The target is the antitoxin HicB from Azospirillaceae.

Target sequence: MRFPITIEEDGGVYIASAPDLPGVYDQGDSIEEAVARLRDAAVVMIGEMIEDGDAIPDPSPVNSDRSILIPSLVWAKVLVYRAMRAKEWRRADLQRAMGVDKTVISRLLNVHHASRMDQIDQALAALGVDLDIRTAA

Starting binder sequence: MSKKERRIRIYRLVFEVLMALRRARRKGEDDKEDLKPAGIRFFSSNPDLRDEKEREKFFRVLFSLVKQGNPKLYKAVEEFRKEISR

Predicted structure:
């Protein structure tokens, strides 16, 4: 999933922001550094949105070469979280449906944890959601 | 203040502190000289962060951003946390 970004130069530094993710911005001494830092900041903010129980917004259309790509595993966790929100399931409901320890649920919803894709598939199956993975054209 | 507004404010503050620490290291300034006045200004400007739960969230976010491949800043954040706890 790609989020459009803006980049402004100020005195030899590049300031990058993601308008669809309020409060997410970073900077670097090059465009590449600012973009890389902004992507990391976006992942951290997405994790905080999940912790707070907030909706995670869809990105606006990407109409330029200026965007950040959210890591596929992070976005897969967003999809699990969104499916839970759509069913009004709490963490205990997913735990019960999957028959797993509480720590498995915490790790699945932790954007910083390197979860296995078969656990992501099990969670989505329990939520009645089909995942169709495709590459961009 | 809503949870969303509080989260955005904390994130903005994290960014300001992170950028200040990056500027100090780029100029070669001694972190020790900057930390005590920064701690006093930090709490004076952000009374919400006198609350332990809000402070824990602030440092959790700050450390998450630094932990991703910036060990020099990790040490600076640890020193900052220690100084403002005095």
């Amino acid at each position: 999933m790609r989020f459009p970004i803006t980049i402004e130069e100020d005195g030899g530094v590049y300031i990058a922001s993601a308008p669809d993710l309020p409060g997410v911005y970073d900077q670097g001494d090059s465009i590449e550094e600012a973009v890389a830092r902004l992507r990391d900041a976006a992942v951290v903010m997405i994790g905080e949105m999940i912790e707070d129980g907030d909706a995670i917004p869809d990105p606006s259309p990407v109409n330029s070469d200026r965007s950040i790509l959210i890591p596929s595993l992070v976005w897969a966790k967003v999809l699990v979280y969104r499916a839970m929100r759509a069913k009004e399931w709490r963490r205990a409901d997913l735990q019960r449906a999957m028959g797993v320890d509480k720590t498995v649920i915490s790790r699945l919803l932790n954007v910083h944890h390197a979860s296995r894709m078969d656990q992501i598939d099990q969670a989505l199956a329990a939520l009645g959601v089909d995942l169709d993975i495709r590459t961009a054209a | 203040m809503s949870k969303k507004e509080r989260r955005i404010r904390i994130y903005r503050l994290v960014f300001e502190v992170l950028m200040a620490l990056r500027r100090a290291r780029r100029k070669g300034e001694d972190d020790k000289e900057d930390l005590k006045p920064a701690g006093i200004r930090f709490f004076s400007s952000n009374p919400d962060l006198r609350d332990e739960k809000e402070r824990e969230k602030f440092f959790r976010v700050l450390f998450s951003l630094v932990k991703q491949g910036n060990p020099k800043l990790y040490k600076a954040v640890e020193e900052f946390r220690k100084e403002i706890s005095r």

All structures here are computed, and each effect on binding is a judgment drawn from a predicted interface, not a measurement.

Step 1 edits the binder with Arg60→Ile, after which the predicted affinity is lower. Arg60, in helix 3, forms a salt bridge with the target's Glu48. Isoleucine has no charge to offer that carboxylate, which plausibly explains why the variant cannot be placed on the target with confidence. The starting design remains the running best.

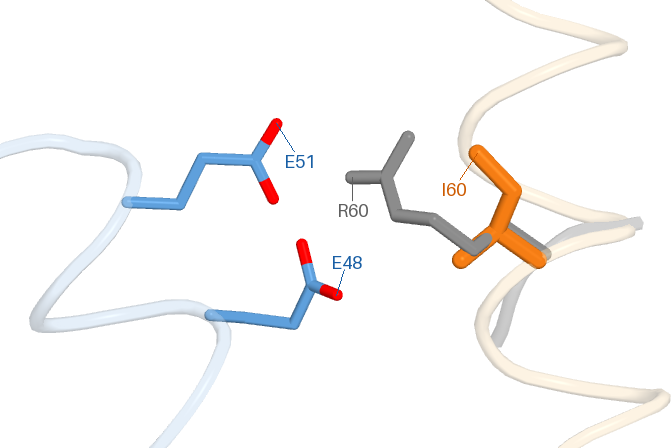
Arg60→Ile, overlaid on the earlier pose near the target's Glu48 and Glu51, with the old side chain gray, the new one orange and target residues blue. These views use one predicted model apiece and draw its polar contacts as dashes; the text follows the consensus of the predictions, so the two can differ.

If the binder undergoes Arg12→Ala + Arg26→Phe in step 2, its complex is expected to form about as readily. In helix 1, Arg12 rests against the target's Tyr25 and Arg26 pairs with its Asp29, whereas the replacements only graze those partners. Neither contact seems essential, and the running best stands.

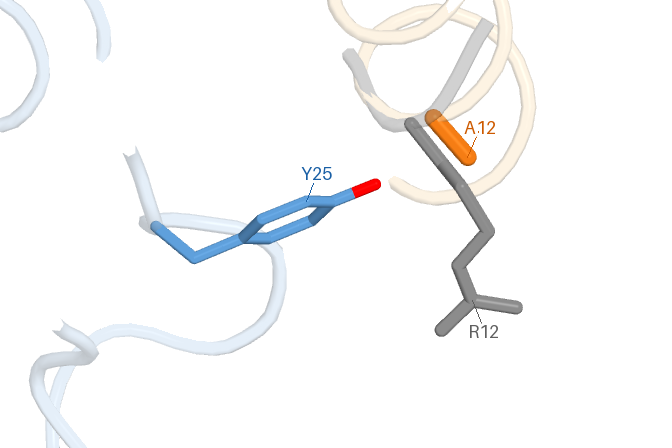
Arg12→Ala beside the target's Tyr25.

Modelling Ile8→Glu + Ser64→Asn in step 3 suggests much better binding. Glu8, in helix 1, keeps isoleucine's contact with the target's Pro22 and extends it to Gly23. Asn64, in helix 3, still lies against the target's Val44, but its longer, amide-tipped side chain also reaches His112 and hydrogen bonds to it. Elsewhere, the binder's Tyr11 settles against the target's Tyr25 and hydrogen bonds to its backbone, while the binder's Val61 meets Val44. The edits cannot be credited separately, and both enter the new running best.

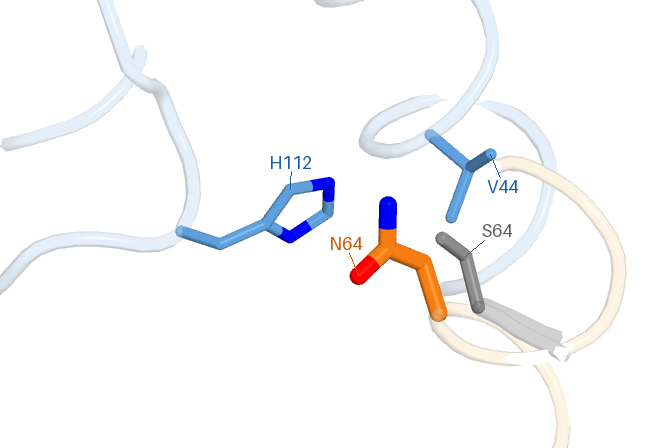
Ser64→Asn with the target's Val44 and His112.

After Arg22→Val + Leu65→Ile in step 4, the computed affinity is far lower. Arg22, in helix 1, bridges to the target's Asp26 despite lying against the like-charged Arg37; valine gives up that bridge and touches Gln27 instead. Ile65, in helix 3, covers the target's Ala41 and Val44 as leucine does, but the binder's Tyr11 loses its hold on Tyr25 and Ala41. The missing charge or the altered branching could be responsible, and neither edit is kept.

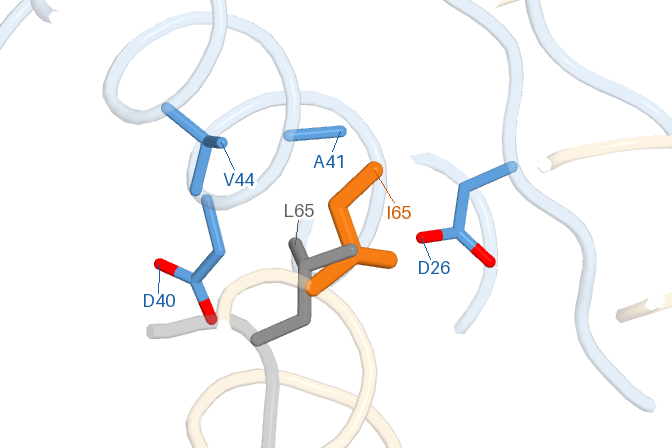
Leu65→Ile among the target's Asp26, Asp40, Ala41 and Val44.

With Arg60→Lys in step 5, the complex is predicted to form much less readily. Lysine preserves the salt bridge to the target's Glu48, yet the binder's Tyr11 shifts from the target's Tyr25 toward Val24, Ala41 and Val44. Charge alone is evidently not enough. Arginine's broad guanidinium group may fix a geometry that lysine's amine cannot, and Arg60 stays.

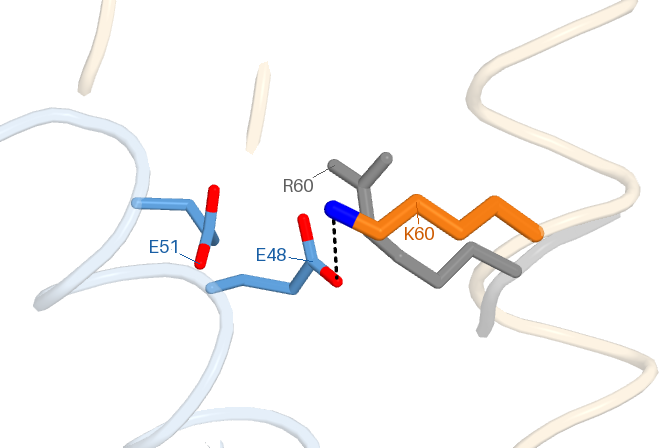
Arg60→Lys near the target's Glu48 and Glu51.

For Arg7→Gln + Arg60→Tyr in step 6, the prediction is much poorer binding. Arg7, in helix 1, lies along the target's Met45, Glu48 and Met49 and forms salt bridges with Asp52 and Asp54. Neutralizing it together with Arg60 removes positive charge facing an acidic patch, a likely reason that no reliable binding arrangement emerges. The pair is dropped.

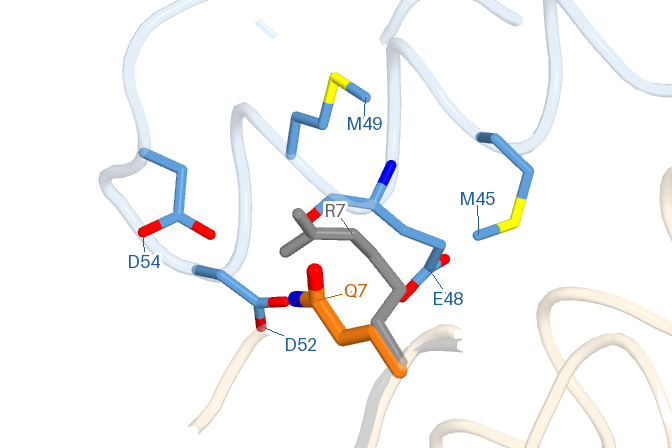
Arg7→Gln, overlaid on the earlier pose by the target's Met45, Glu48, Met49, Asp52 and Asp54.

After Asn64→Gln in step 7, the predicted affinity is far lower. Glutamine still touches the target's Val44 and His112, but the hydrogen bond to His112 disappears, and the binder's Tyr11 leaves the target's Tyr25 and Ala41. The amide is the same, so the extra methylene probably makes it harder to position without disturbing the surrounding fit. Asn64 is retained.

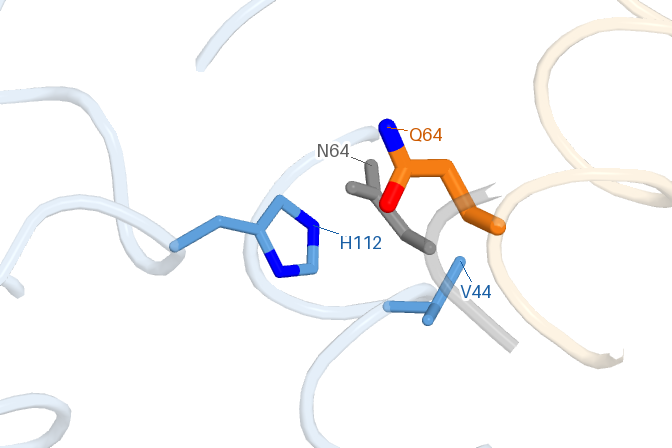
Asn64→Gln with the target's Val44 and His112.

If the binder takes Lys57→Asn + Lys67→Leu in step 8, the complex is expected to form much less readily. Lys57, in helix 3, pairs with the target's Glu48 and Asp52, while the short, neutral asparagine makes no lasting contact. Loop position 67 has no steady partner before or after. The binder shifts, and its Lys3 and Tyr11 lose their hydrogen bonds to the target's backbone. Lost charge at 57 is the more obvious suspect, though it is not isolated, and the running best is unchanged.

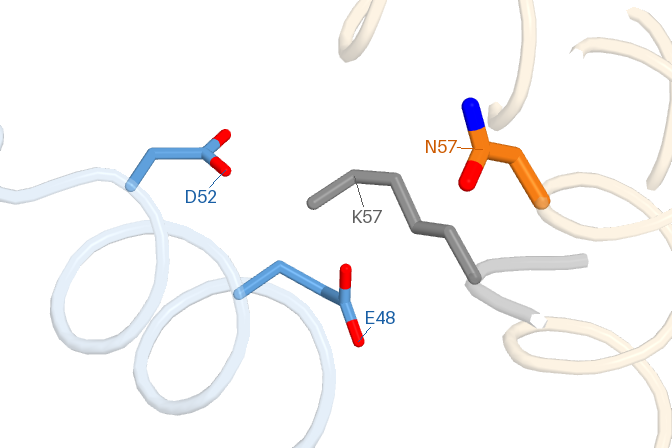
Lys57→Asn near the target's Glu48 and Asp52.

Modelling Lys57→Arg in step 9 suggests better binding. Arginine keeps the salt bridges to the target's Glu48 and Asp52, without lysine's packing against Glu48. No new partner accounts for the gain, but a guanidinium group may span neighboring carboxylates more comfortably than an amine. Arg57 joins the running best.

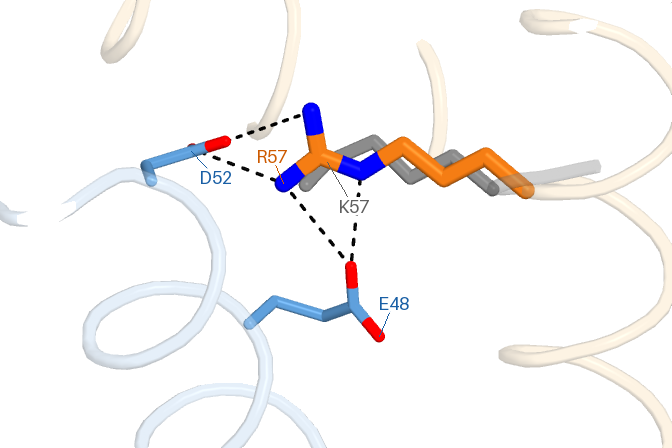
Lys57→Arg near the target's Glu48 and Asp52.

After Arg22→Asp + Arg60→Lys in step 10, the computed affinity is far lower. Asp22 trades the bridge to the target's Asp26 for one to Arg37, and Lys60 still pairs with Glu48. Near the start of the binder, Lys3, Lys4 and Glu8 all lose contacts. Since Arg60→Lys is already costly alone, this step says little about the charge reversal at 22. Both edits are discarded.

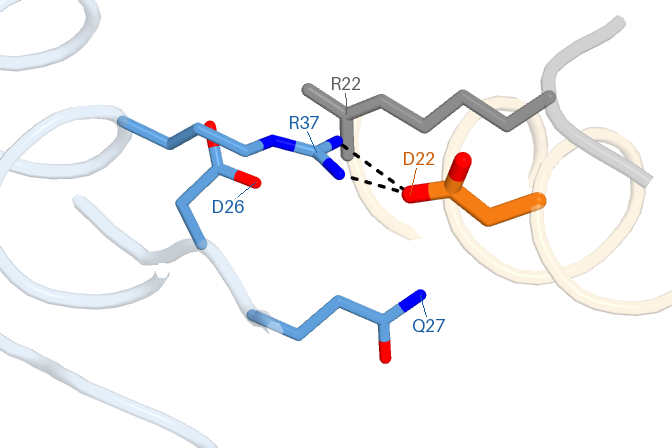
Arg22→Asp among the target's Asp26, Gln27 and Arg37.

With Lys4→Arg + Asp34→His in step 11, the complex is predicted to form more readily. In helix 1, Lys4 leans on the target's Pro22, whereas Arg4 just brushes Asp54. Position 34, in helix 2, has no stable contact with the target in either form. These contacts do not explain the improvement, although a more positive binder might suit this acidic surface. Both edits are carried into the running best.

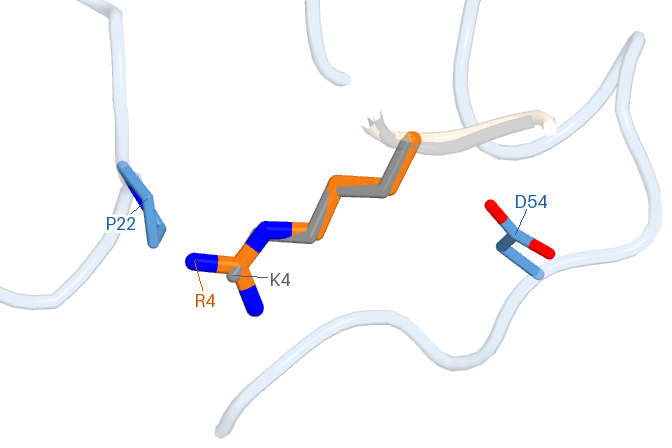
Lys4→Arg with the target's Pro22 and Asp54.

For Arg57→Asp + Leu65→Pro in step 12, the model suggests much poorer binding. Aspartate puts a negative charge where arginine pairs with the target's Glu48 and Asp52. Proline replaces the leucine covering Ala41 and Val44 and, lacking a backbone NH, tends to disrupt helices. Either could explain why the binder finds no convincing placement, and neither is adopted.

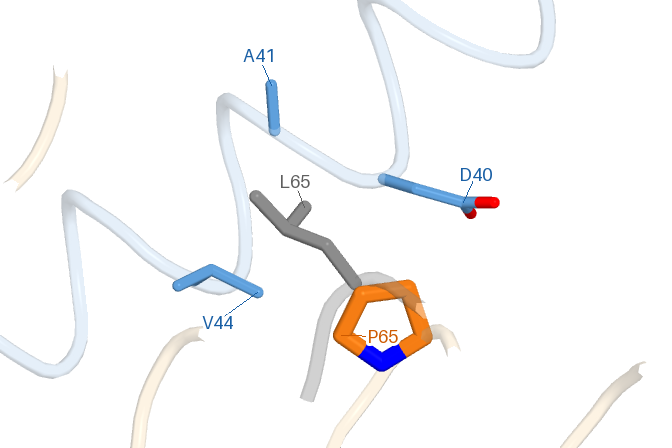
Leu65→Pro, overlaid on the earlier pose by the target's Asp40, Ala41 and Val44.

After Tyr11→Arg + Arg22→Ser in step 13, the predicted affinity is lower. Arg11, in helix 1, keeps tyrosine's hydrogen bond to the backbone of the target's Tyr25 and its contact with Met45. It also engages Gly23 and Asp26, but no longer covers Ala41. Ser22 gives up its own link to Asp26 and hardly reaches Gln27. The new polar contacts apparently fail to repay these losses, so the running best holds.

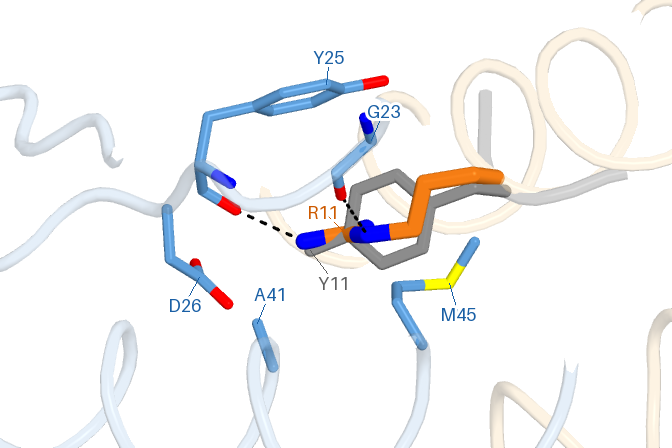
Tyr11→Arg among the target's Gly23, Tyr25, Asp26, Ala41 and Met45.

If the binder undergoes Met19→Ala + Asn64→Tyr in step 14, the complex is expected to form much less readily. Met19, in helix 1, lies against the target's Gln27, which alanine can scarcely reach. Tyr64 contacts the target's Val44 and His112 but lacks asparagine's hydrogen bond. Bulk may be a poor substitute for a well-placed polar group, though the cost could be shared between the edits. Neither is kept.

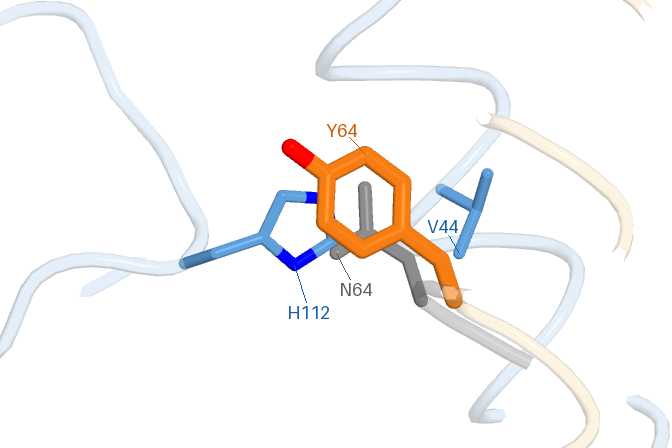
Asn64→Tyr with the target's Val44 and His112.

Modelling Lys3→Gln + Arg22→Lys in step 15 suggests much poorer binding. Lys3, early in helix 1, touches the target's Asp52 and hydrogen bonds to its backbone, while Arg22 bridges to Asp26. The variant's position on the target is too uncertain to assign new contacts. Lost charge at 3 or altered geometry at 22 may be at fault, and the running best stays.

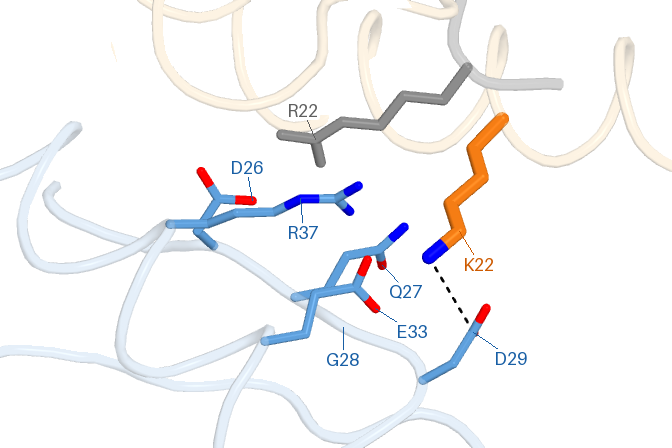
Arg22→Lys near the target's Asp26, Gln27, Asp29, Glu33 and Arg37.

After Met19→Ala + Asp48→Glu in step 16, the computed affinity is lower. Ala19 again all but loses the target's Gln27, and the binder's loop position 48 has no steady partner with either acid. The binder's Glu8 and Tyr11 also slip off the target's Gly23 and Tyr25, respectively. The milder decline than in step 14 hints that Tyr64 adds to the damage there. This pair is also set aside.

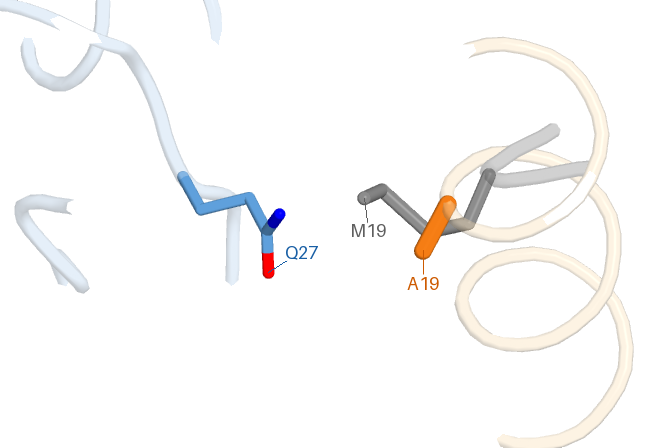
Met19→Ala beside the target's Gln27.

With Glu54→Ile in step 17, the complex is predicted to form much less readily. This binder position in helix 3 makes no lasting target contact as either residue, so direct contacts cannot explain the result. Even so, the binder's Lys3 loses its hydrogen bond to the target's Asp52, and Glu8 leaves Pro22 and Gly23. Glu54 may help maintain the binder's own shape, and it is retained.

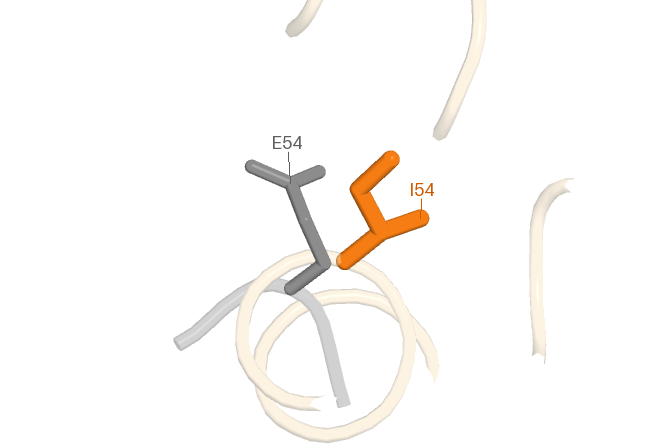
Glu54→Ile, with no target residue close enough to be drawn.

For Tyr11→Ile + Arg60→Tyr in step 18, the prediction is much poorer binding. Isoleucine has neither tyrosine's reach nor its hydroxyl, and it keeps only the contact with the target's Met45. Tyr60 forfeits the salt bridge and merely skims the target's Glu48, Asn110 and His112. Some new packing appears elsewhere along helix 1, but it seems not to compensate, and the running best is unchanged.

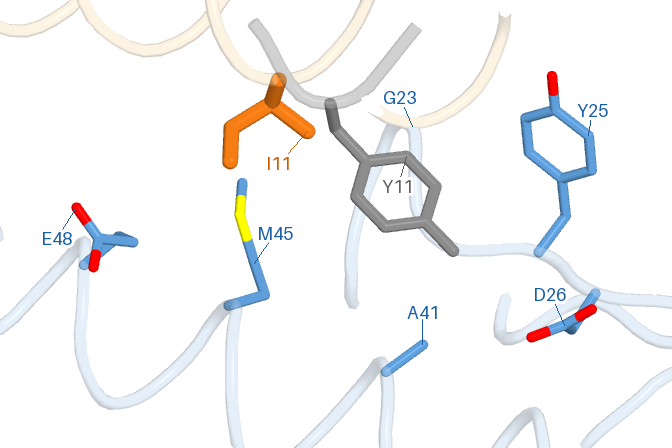
Tyr11→Ile among the target's Gly23, Tyr25, Asp26, Ala41, Met45 and Glu48.

After Asn64→Gln + Leu65→Ala in step 19, the predicted affinity is far lower. This time glutamine does hydrogen bond to the target's His112, but it leaves Val44. Ala65 loses the target's Ala41 and only grazes Val44, from which the binder's Val61 also withdraws. The hydrogen bond seems insufficient with this hydrophobic patch uncovered, although Gln64 is costly even alone. The edits are not kept.

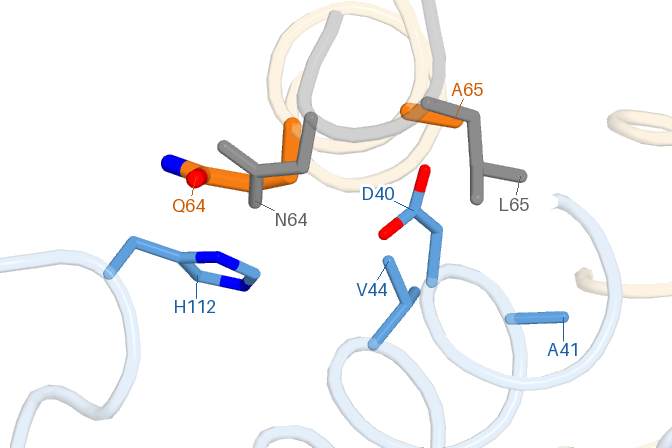
Asn64→Gln + Leu65→Ala with the target's Asp40, Ala41, Val44 and His112.

The overall best is the design from step 11, carrying Lys4→Arg + Ile8→Glu + Asp34→His + Lys57→Arg + Ser64→Asn. Its interface is modelled with confidence, and it is predicted to bind far better than the starting design.

Final binder sequence: MSKRERRERIYRLVFEVLMALRRARRKGEDDKEHLKPAGIRFFSSNPDLRDEKERERFFRVLFNLVKQGNPKLYKAVEEFRKEISR

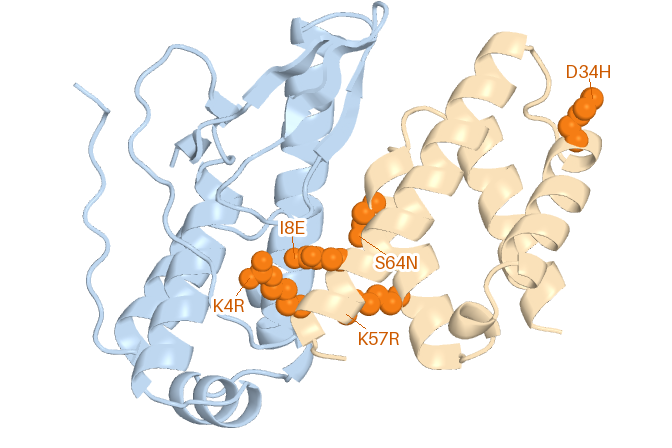
The whole final complex, with the target pale blue, the binder pale orange and the side chains that differ from the start as orange spheres.

The predictions favor a binder whose helices 1 and 3 bring positive charge to the target's Glu48, Asp52 and Asp54. Arginine is preferred over lysine at binder positions 57 and 60, each tested alone. Arg7 serves the same acidic patch and Arg22 pairs with the target's Asp26, though both are changed only alongside other edits. The binder's Arg12 and Arg26 appear more forgiving.

Around the target's Ala41, Val44 and Met45, the favored designs supply close packing from Tyr11, Val61 and Leu65, with Tyr11 also hydrogen bonding to the backbone of the target's Tyr25. The binder's Phe15 and Met19 continue the packing along the target's strand to Gln27, and Glu8 sits against Pro22 and Gly23. Position 64 does best with asparagine, a compact amide that meets the target's Val44 while hydrogen bonding to His112.

The predictions argue against neutral or acidic replacements facing the acidic patch, side chains larger than asparagine at 64, and probably small or helix-breaking residues at 65. They also discourage assuming that a conservative swap, or a change away from the interface such as Glu54→Ile, comes without cost.